Mutating a minibinder against PilT

The target is the twitching motility protein PilT from Hyphomicrobiales.

Target sequence: MNLLLDTHVAIWAISSPEMLSSKIKAILRDPANQTYVSTASIWEISIKFMVGRDKAMPFSGYEAIRHFTNAGSRILDITAEHAAATEKVVTAHADPFDRLLIAQAITEPLALVTRDRNVAAYSPTFITW

Starting binder: RELTPDEREQLRAFRASYRTGSLAPFEAYMRRRGVPPELVRKFFEMQKFAIAESGAKPEELEQ

Here is the predicted structure of the unmutated complex.
Amino acid sequence: MNLLLDTHVAIWAISSPEMLSSKIKAILRDPANQTYVSTASIWEISIKFMVGRDKAMPFSGYEAIRHFTNAGSRILDITAEHAAATEKVVTAHADPFDRLLIAQAITEPLALVTRDRNVAAYSPTFITW
Amino acid sequence: RELTPDEREQLRAFRASYRTGSLAPFEAYMRRRGVPPELVRKFFEMQKFAIAESGAKPEELEQ
Repeated sequence: MNLLLDTHVAIWAISSPEMLSSKIKAILRDPANQTYVSTASIWEISIKFMVGRDKAMPFSGYEAIRHFTNAGSRILDITAEHAAATEKVVTAHADPFDRLLIAQAITEPLALVTRDRNVAAYSPTFITW
Repeated sequence: RELTPDEREQLRAFRASYRTGSLAPFEAYMRRRGVPPELVRKFFEMQKFAIAESGAKPEELEQ
């Protein structure tokens, strides 16, 4: 399967794997699966690291690129089609990063991996725990 | 921690656009970094959300 990791899952896979269930760890480690991390997630990390108020950001956006690629993830760029596809995402109260990740996952397609069950409910192919 | 010169420029451009309501300063920065122009407004709104989610106020950035 081709998997898109949401920002928290991507960070936890690097810095806090105990936040992932054994099921999710097995899915991420399965060589039949290819993991992707969006540049939207890289940018979210970069902003929160720069402003210094969110203690959950353990590394900069540049460090994030290195960590994710060294772990075998591919970086998924944001296209104009992805941005337009956010109009199809009718999830109340979803933050704009989640909306863009859902749009990318539907467009490519990718299975979005998230702990947020409201985000996972958008598609039966999305993975949560 | 200490911001790099590029990070300071990025936050200055964001703050200028936020304060004036004009996207132009933020767009100029983002285009120099190769961001396609059709994405710049979306990125501005996403950055505004991320700053707020961090507990920071946009008007206090790059002091």

All structures and binding effects here are predictions from modelled interfaces, not measurements.

1. Problem: What do L39->M and Q47->M, both in helix 3, do to the starting binder? Solution: The variant is a far better predicted binder and becomes the incumbent. M39 lies against target A83, and M47 against target W43 and I47, just as their predecessors did. Methionine plausibly suits those nonpolar neighbors better than glutamine's amide, though neither mutation is tested alone. Binder Q10 also gains a hydrogen bond to target W43, and binder I51 now meets target V51.

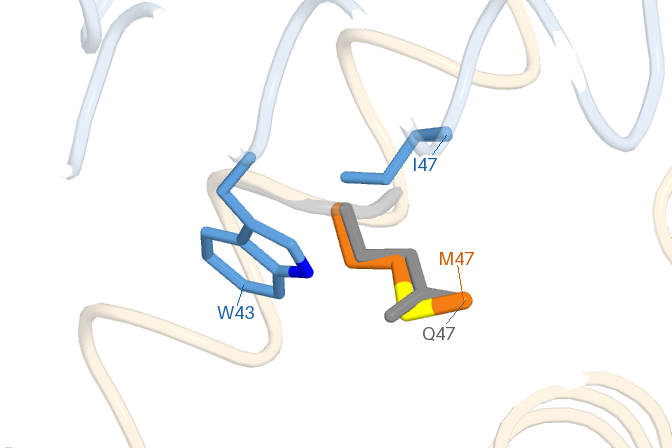
Q47->M beside target W43 and I47, with the old side chain gray, the new one orange and target residues blue. Here and below, any dashes link polar atoms that lie close in one sampled model; the text follows the consensus of the predictions, so the two can differ.

2. Problem: How does the incumbent take F43->I and A50->I in helix 3? Solution: The pair is computed to be strongly unfavorable, and the incumbent stays. Binder F43 rests on target W43 and I78, and A50 on target I47 and F97, but the variant has no reliable docked position. Isoleucine may cover too little in place of the ring, or be too broad near the backbone in place of alanine.

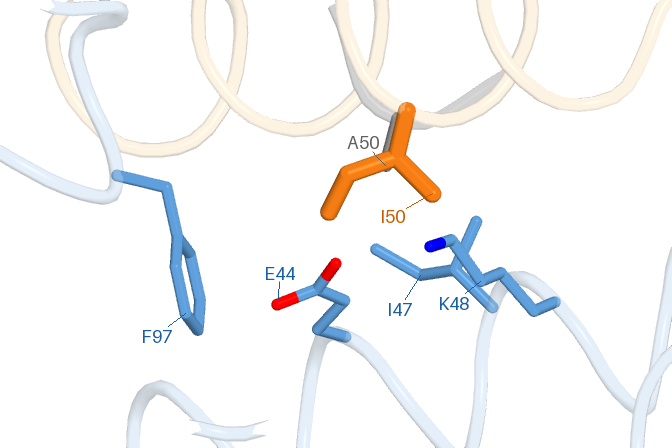
A50->I among target E44, I47, K48 and F97.

3. Problem: What follows from F49->Y, A50->M and S54->Q in helix 3, with E60->D in the tail? Solution: This is a better predicted binder, and all four mutations carry forward. Binder M50 keeps alanine's partners, target I47 and F97, and also reaches E44 and K48. Q54 settles against target K48 and V51, which serine only grazed. Y49 stays on target D95 and P96, while position 60 has no lasting contact before or after. The longer side chains may fill enough space to offset binder E53 losing its packing and salt bridge with target K48.

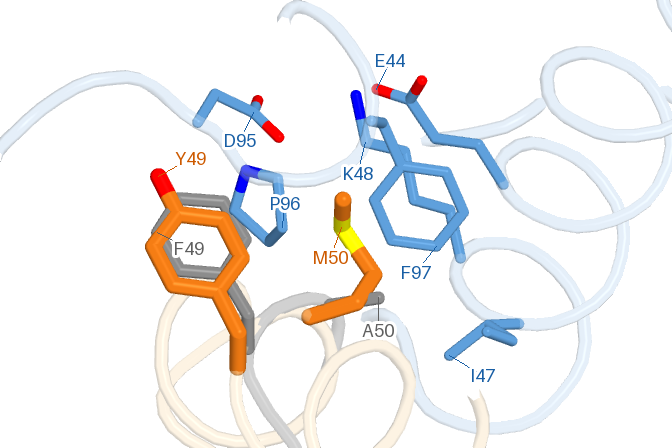
A50->M and F49->Y with target E44, I47, K48, D95, P96 and F97.

4. Problem: How does the new incumbent fare with R1->M, L11->M, F43->T and A56->P? Solution: The set is predicted to destabilize the complex severely and is dropped. No dependable pose emerges. In the incumbent, N-terminal R1 lies along target F49 and hydrogen-bonds to its backbone, while L11 in helix 1 covers target M50 and V51. Methionine cannot supply arginine's side-chain bond, and small, polar threonine is probably a poor substitute for the F43 ring.

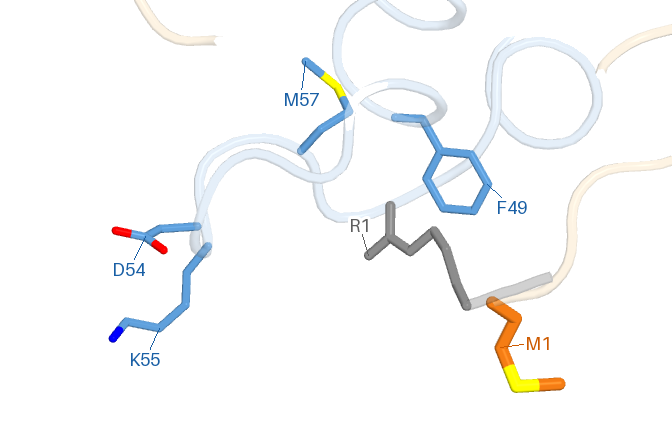
R1->M near target F49, D54, K55 and M57.

5. Problem: What is the effect of M47->F and E53->V in helix 3? Solution: The result is a much poorer predicted binder, so neither is kept. F47 still touches target W43 and I47, and binder Y49 gains target F97. V53 removes a negative charge near target E44 and D95 but makes no lasting contact. These contacts do not explain the loss; a rigid ring may fit less comfortably than flexible methionine.

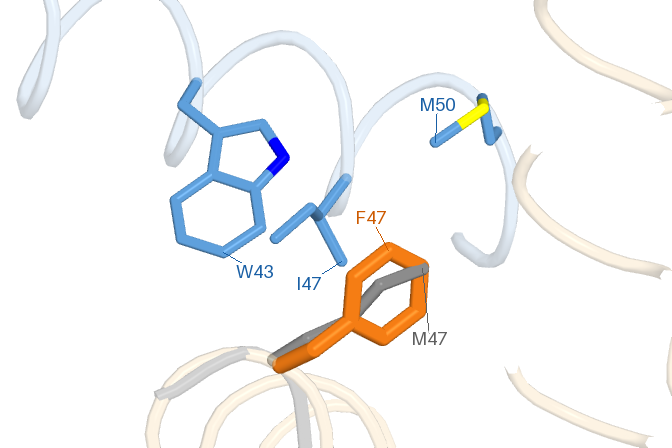
M47->F beside target W43, I47 and M50.

6. Problem: What happens with L11->I, M30->Y, F43->L and Q54->L, spread over all three helices? Solution: Together they are computed to be highly unfavorable, leaving the incumbent in place. The variant cannot be placed with confidence. Binder M30, in helix 2, and F43 both lean on target W43, so enlarging one and shrinking the other may spoil that fit. Leucine at 54 also removes a polar group beside target K48.

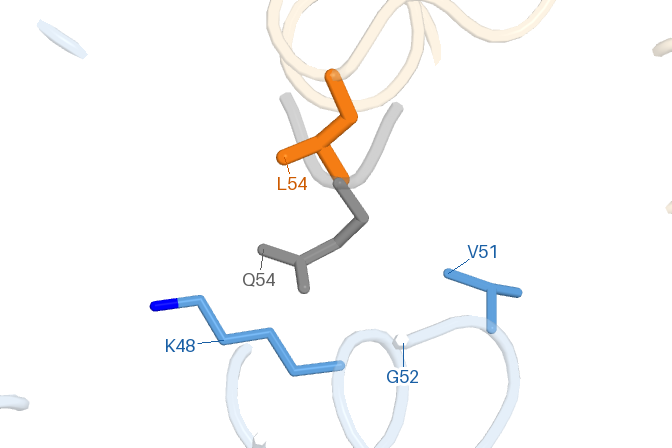
Q54->L near target K48, V51 and G52, with the variant overlaid on the incumbent's pose.

7. Problem: What comes of M46->D and I51->K in helix 3? Solution: Predicted binding is far poorer, and both are discarded. The model finds no convincing arrangement. Binder M46 nestles among target W43, P96, F97 and L100, and I51 touches target V51. Burying charges against these nonpolar surfaces would mean stripping away water with no opposite charge to compensate, a likely source of the loss.

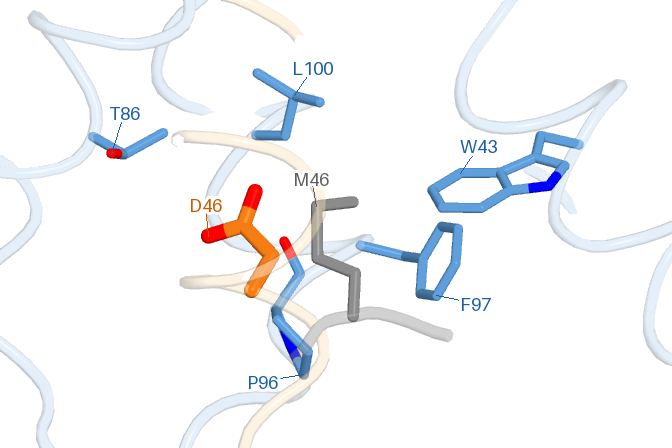
M46->D among target W43, P96, F97 and L100, superposed on the incumbent's pose.

8. Problem: How do Q10->H in helix 1 and I51->M in helix 3 affect the complex? Solution: They are predicted to destabilize it greatly and are not retained. H10 preserves the hydrogen bond to target W43 and adds packing against W43 and M50, while M51 stays on target V51. Binder D6 gains a hydrogen bond to target Y62. However, binder K42 loses its bond to target T86, and Q54 leaves target K48. Local gains may come at the price of unsettling helix 3.

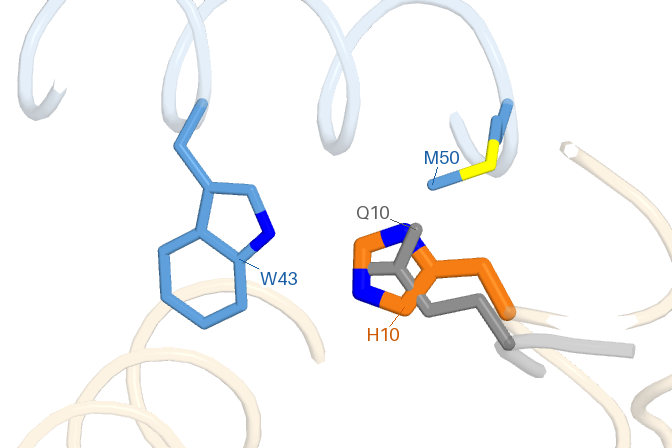
Q10->H beside target W43 and M50.

9. Problem: Where do E7->Y, F26->Y, E53->A and L61->I leave the design? Solution: It becomes a far poorer predicted binder, and the incumbent stands. Its placement is uncertain. Binder E7, in helix 1, lies against target M50, where tyrosine could be too bulky, and L61 in the tail touches target V51. Removing the charge at 53 again accompanies a loss, though other mutations obscure its part.

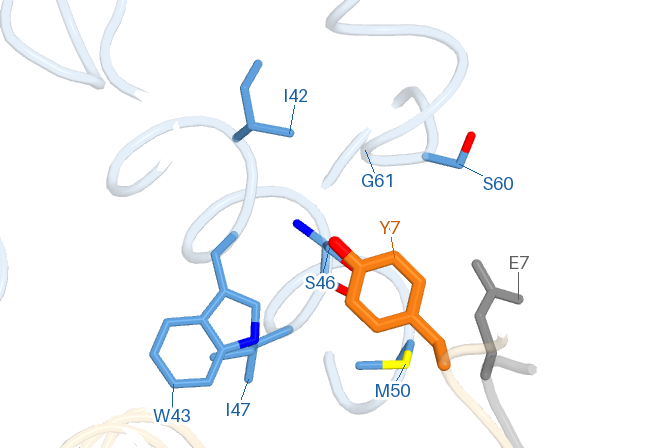
E7->Y near target W43, S46, I47 and M50, overlaid on the incumbent's pose.

10. Problem: What do R1->T at the N terminus and Y49->F in helix 3 do? Solution: The pair is computed to be unfavorable, though less so than the other rejected variants above, and is set aside. Binder F49 contacts target D95 and P96 just as tyrosine does. T1 only brushes target F49 and loses arginine's hydrogen bond to that backbone. This is the more visible cause, but the missing tyrosine hydroxyl could also matter.

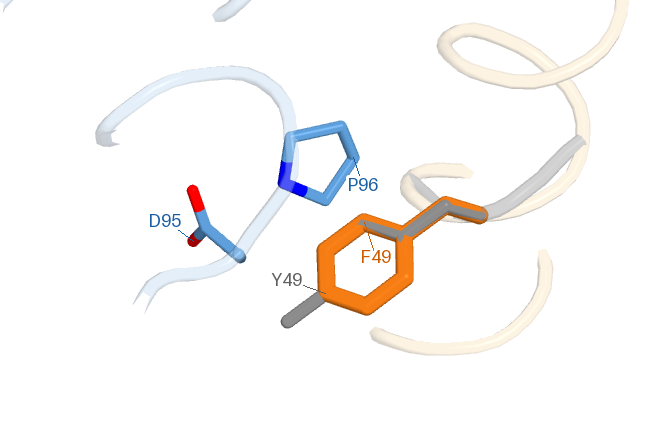
Y49->F beside target D95 and P96.

11. Problem: How does the binder respond to M39->L, F43->D, Y49->M and L61->R? Solution: A large destabilization is predicted, so the incumbent remains. No trustworthy pose is found. Leucine occupied position 39 in the starting design and is the least suspicious change. Aspartate brings charge toward target W43 and I78, arginine does likewise at target V51, and methionine removes the flat ring lying against target P96.

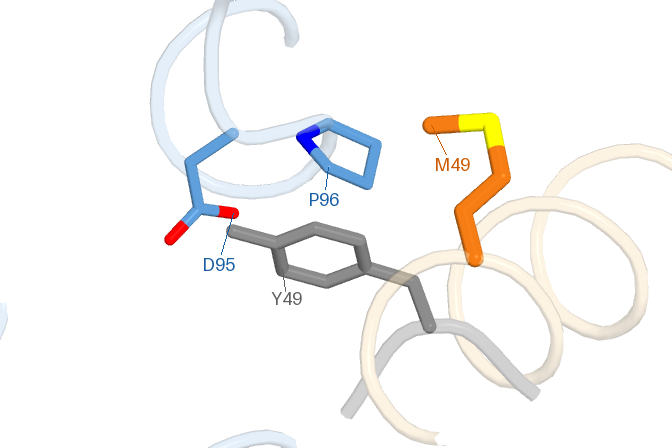
Y49->M near target D95 and P96, superposed on the incumbent's pose.

12. Problem: What results from L11->D in helix 1 and L61->P in the tail? Solution: Both are rejected, as the variant is a much poorer predicted binder. Its docking is unresolved. Both leucines normally touch target V51, and L11 also covers target M50. Aspartate is ill suited to that greasy ridge and supports helices poorly, while proline may redirect the tail.

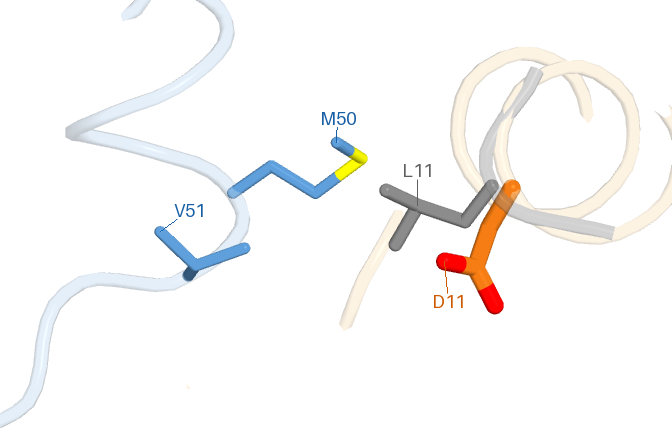
L11->D beside target M50 and V51.

13. Problem: What is the outcome of L3->W, near the N terminus, with F43->Y? Solution: The combination is computed to be very unfavorable and is not adopted. The binder finds no well-defined position. Tryptophan may crowd target M50, which binder L3 touches. Tyrosine preserves the ring at 43 but adds a hydroxyl that may lack room or a partner near target W43 and I78. Either could be responsible.

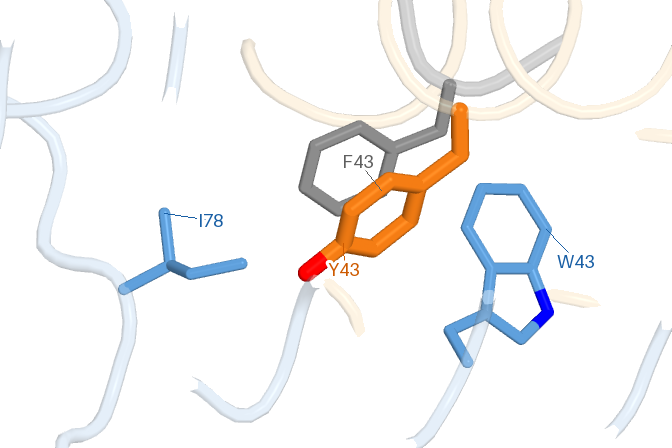
F43->Y with target W43 and I78.

14. Problem: How do R1->M, F26->W, Y49->F and E53->L compare with the incumbent? Solution: They give a far poorer predicted binder and go no further. The modelled pose is unreliable. As in variant 10, binder R1 and the Y49 hydroxyl disappear together. The larger loss might reflect extra bulk at 26, a helix 2 position that just skims target W43, or leucine beside acidic target E44 and D95.

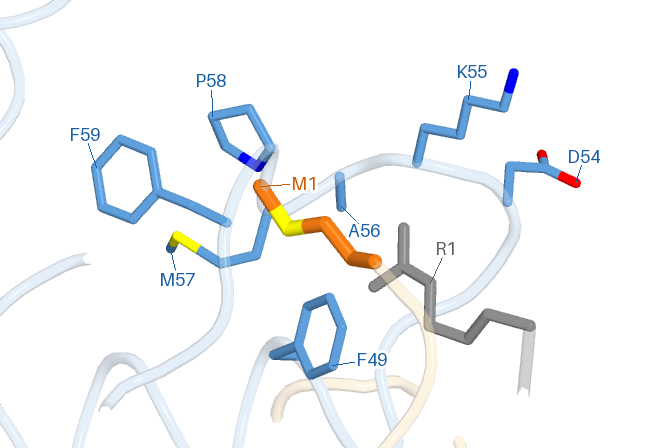
R1->M near target F49, D54, K55 and M57, overlaid on the incumbent's pose.

15. Problem: What happens on combining R1->M, G21->D, M30->L and Q54->S? Solution: The complex is predicted to be sharply destabilized, and the incumbent holds. No binding mode is clearly supported. Serine at 54 earlier barely reached target K48 and V51, and leucine at 30 may fall short of target W43. Binder G21 has no persistent target contact, but replacing a loop glycine could strain the fold.

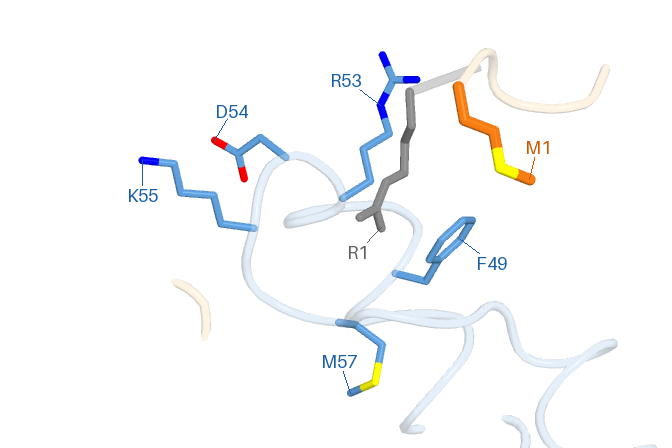
R1->M with target F49, R53, D54, K55 and M57.

16. Problem: What do F26->L in helix 2 and A56->L in the loop after helix 3 bring about? Solution: Their computed effect is strongly unfavorable, so both are dropped. The variant has no credible pose. Binder F26 and A56 only graze target W43 and V51, respectively, so direct contacts explain little. F26 may instead support the binder's own helical bundle.

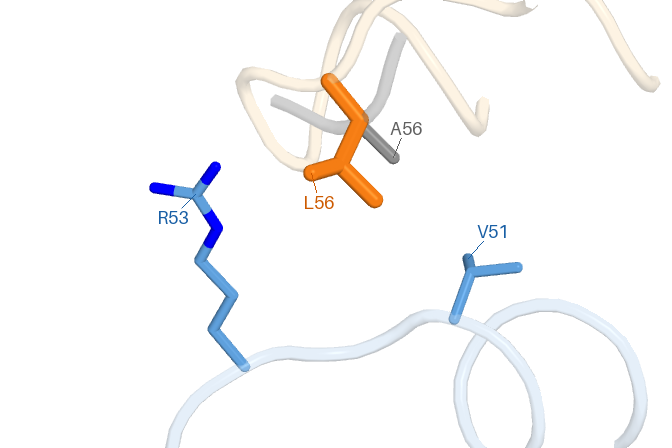
A56->L near target V51 and R53.

17. Problem: How does the design fare with E7->R, L11->K, F26->H and L61->I? Solution: It is a far poorer predicted binder, and nothing carries forward. Its position on the target is undetermined. The helix 1 mutations put positive charges beside target M50, and lysine replaces a leucine that also covers target V51. That mismatch is plausible, although uncharged replacements at 11 also appear in losing variants.

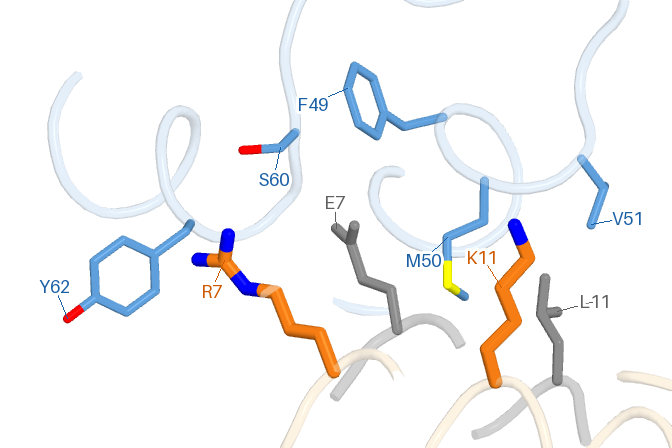
E7->R and L11->K near target F49, M50 and V51, superposed on the incumbent's pose.

18. Problem: What is the effect of F43->I and M47->I in helix 3? Solution: They are predicted to destabilize the complex heavily, and the incumbent is unchanged. No secure pose results. Binder F43 and M47 both press on target W43, also reaching I78 and I47, respectively. Isoleucine is nonpolar but shorter and branched near the backbone, suggesting that shape matters here as well as hydrophobicity.

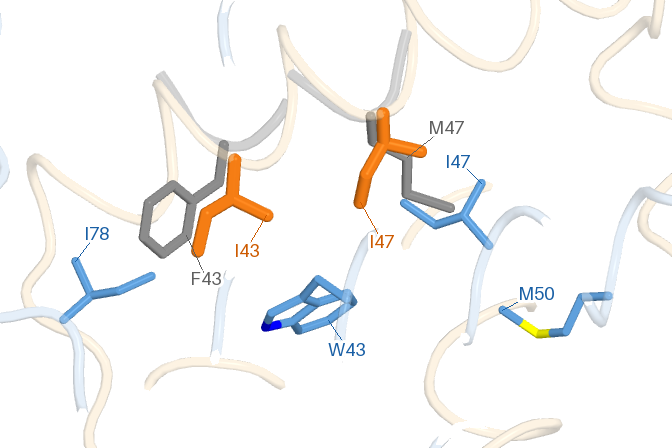
M47->I and F43->I among target W43, I47, M50 and I78.

The best design is variant 3, carrying L39->M, Q47->M, F49->Y, A50->M, S54->Q and E60->D. It is a far better predicted binder than the start, with a confidently modelled interface.

Final sequence: RELTPDEREQLRAFRASYRTGSLAPFEAYMRRRGVPPEMVRKFFEMMKYMIAEQGAKPEDLEQ

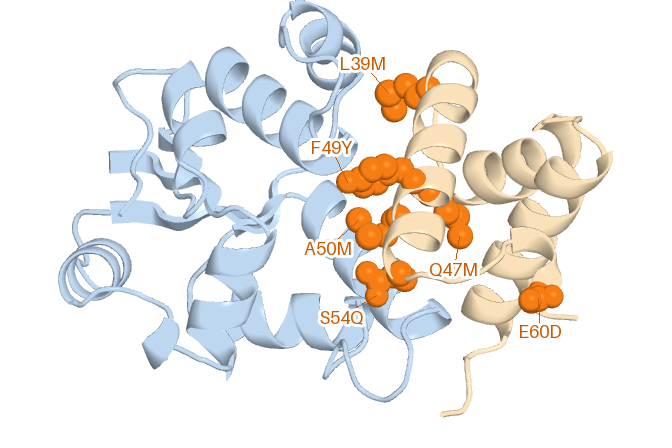
The final complex, with the target pale blue, the binder pale orange and side chains that differ from the start as orange spheres.

The predictions favor a binder whose helix 3 covers the nonpolar surface around target W43, I47, P96 and F97. Flexible methionines suit binder positions 46, 47 and 50, with another at 39 against target A83. Position 43 appears to want phenylalanine: every variant replacing it fares far worse, although each carries other mutations. An aromatic ring at 49 covers target P96, and glutamine at 54 reaches target K48 and V51.

Around this center, the favored design keeps binder L3, L11, I51 and L61 on target M50 or V51, and binder M30 on target W43. Hydrogen bonds run from binder R1 to the target F49 backbone, from Q10 to target W43, and from K42 to target T86.

The predictions argue against charges on the nonpolar patches, and against casually swapping ring, straight and branched side chains around target W43. They offer no support for replacing binder F26 despite its slight contact, or E53 despite its acidic neighbors. Since mutations always come in groups, these preferences are inferences from combinations.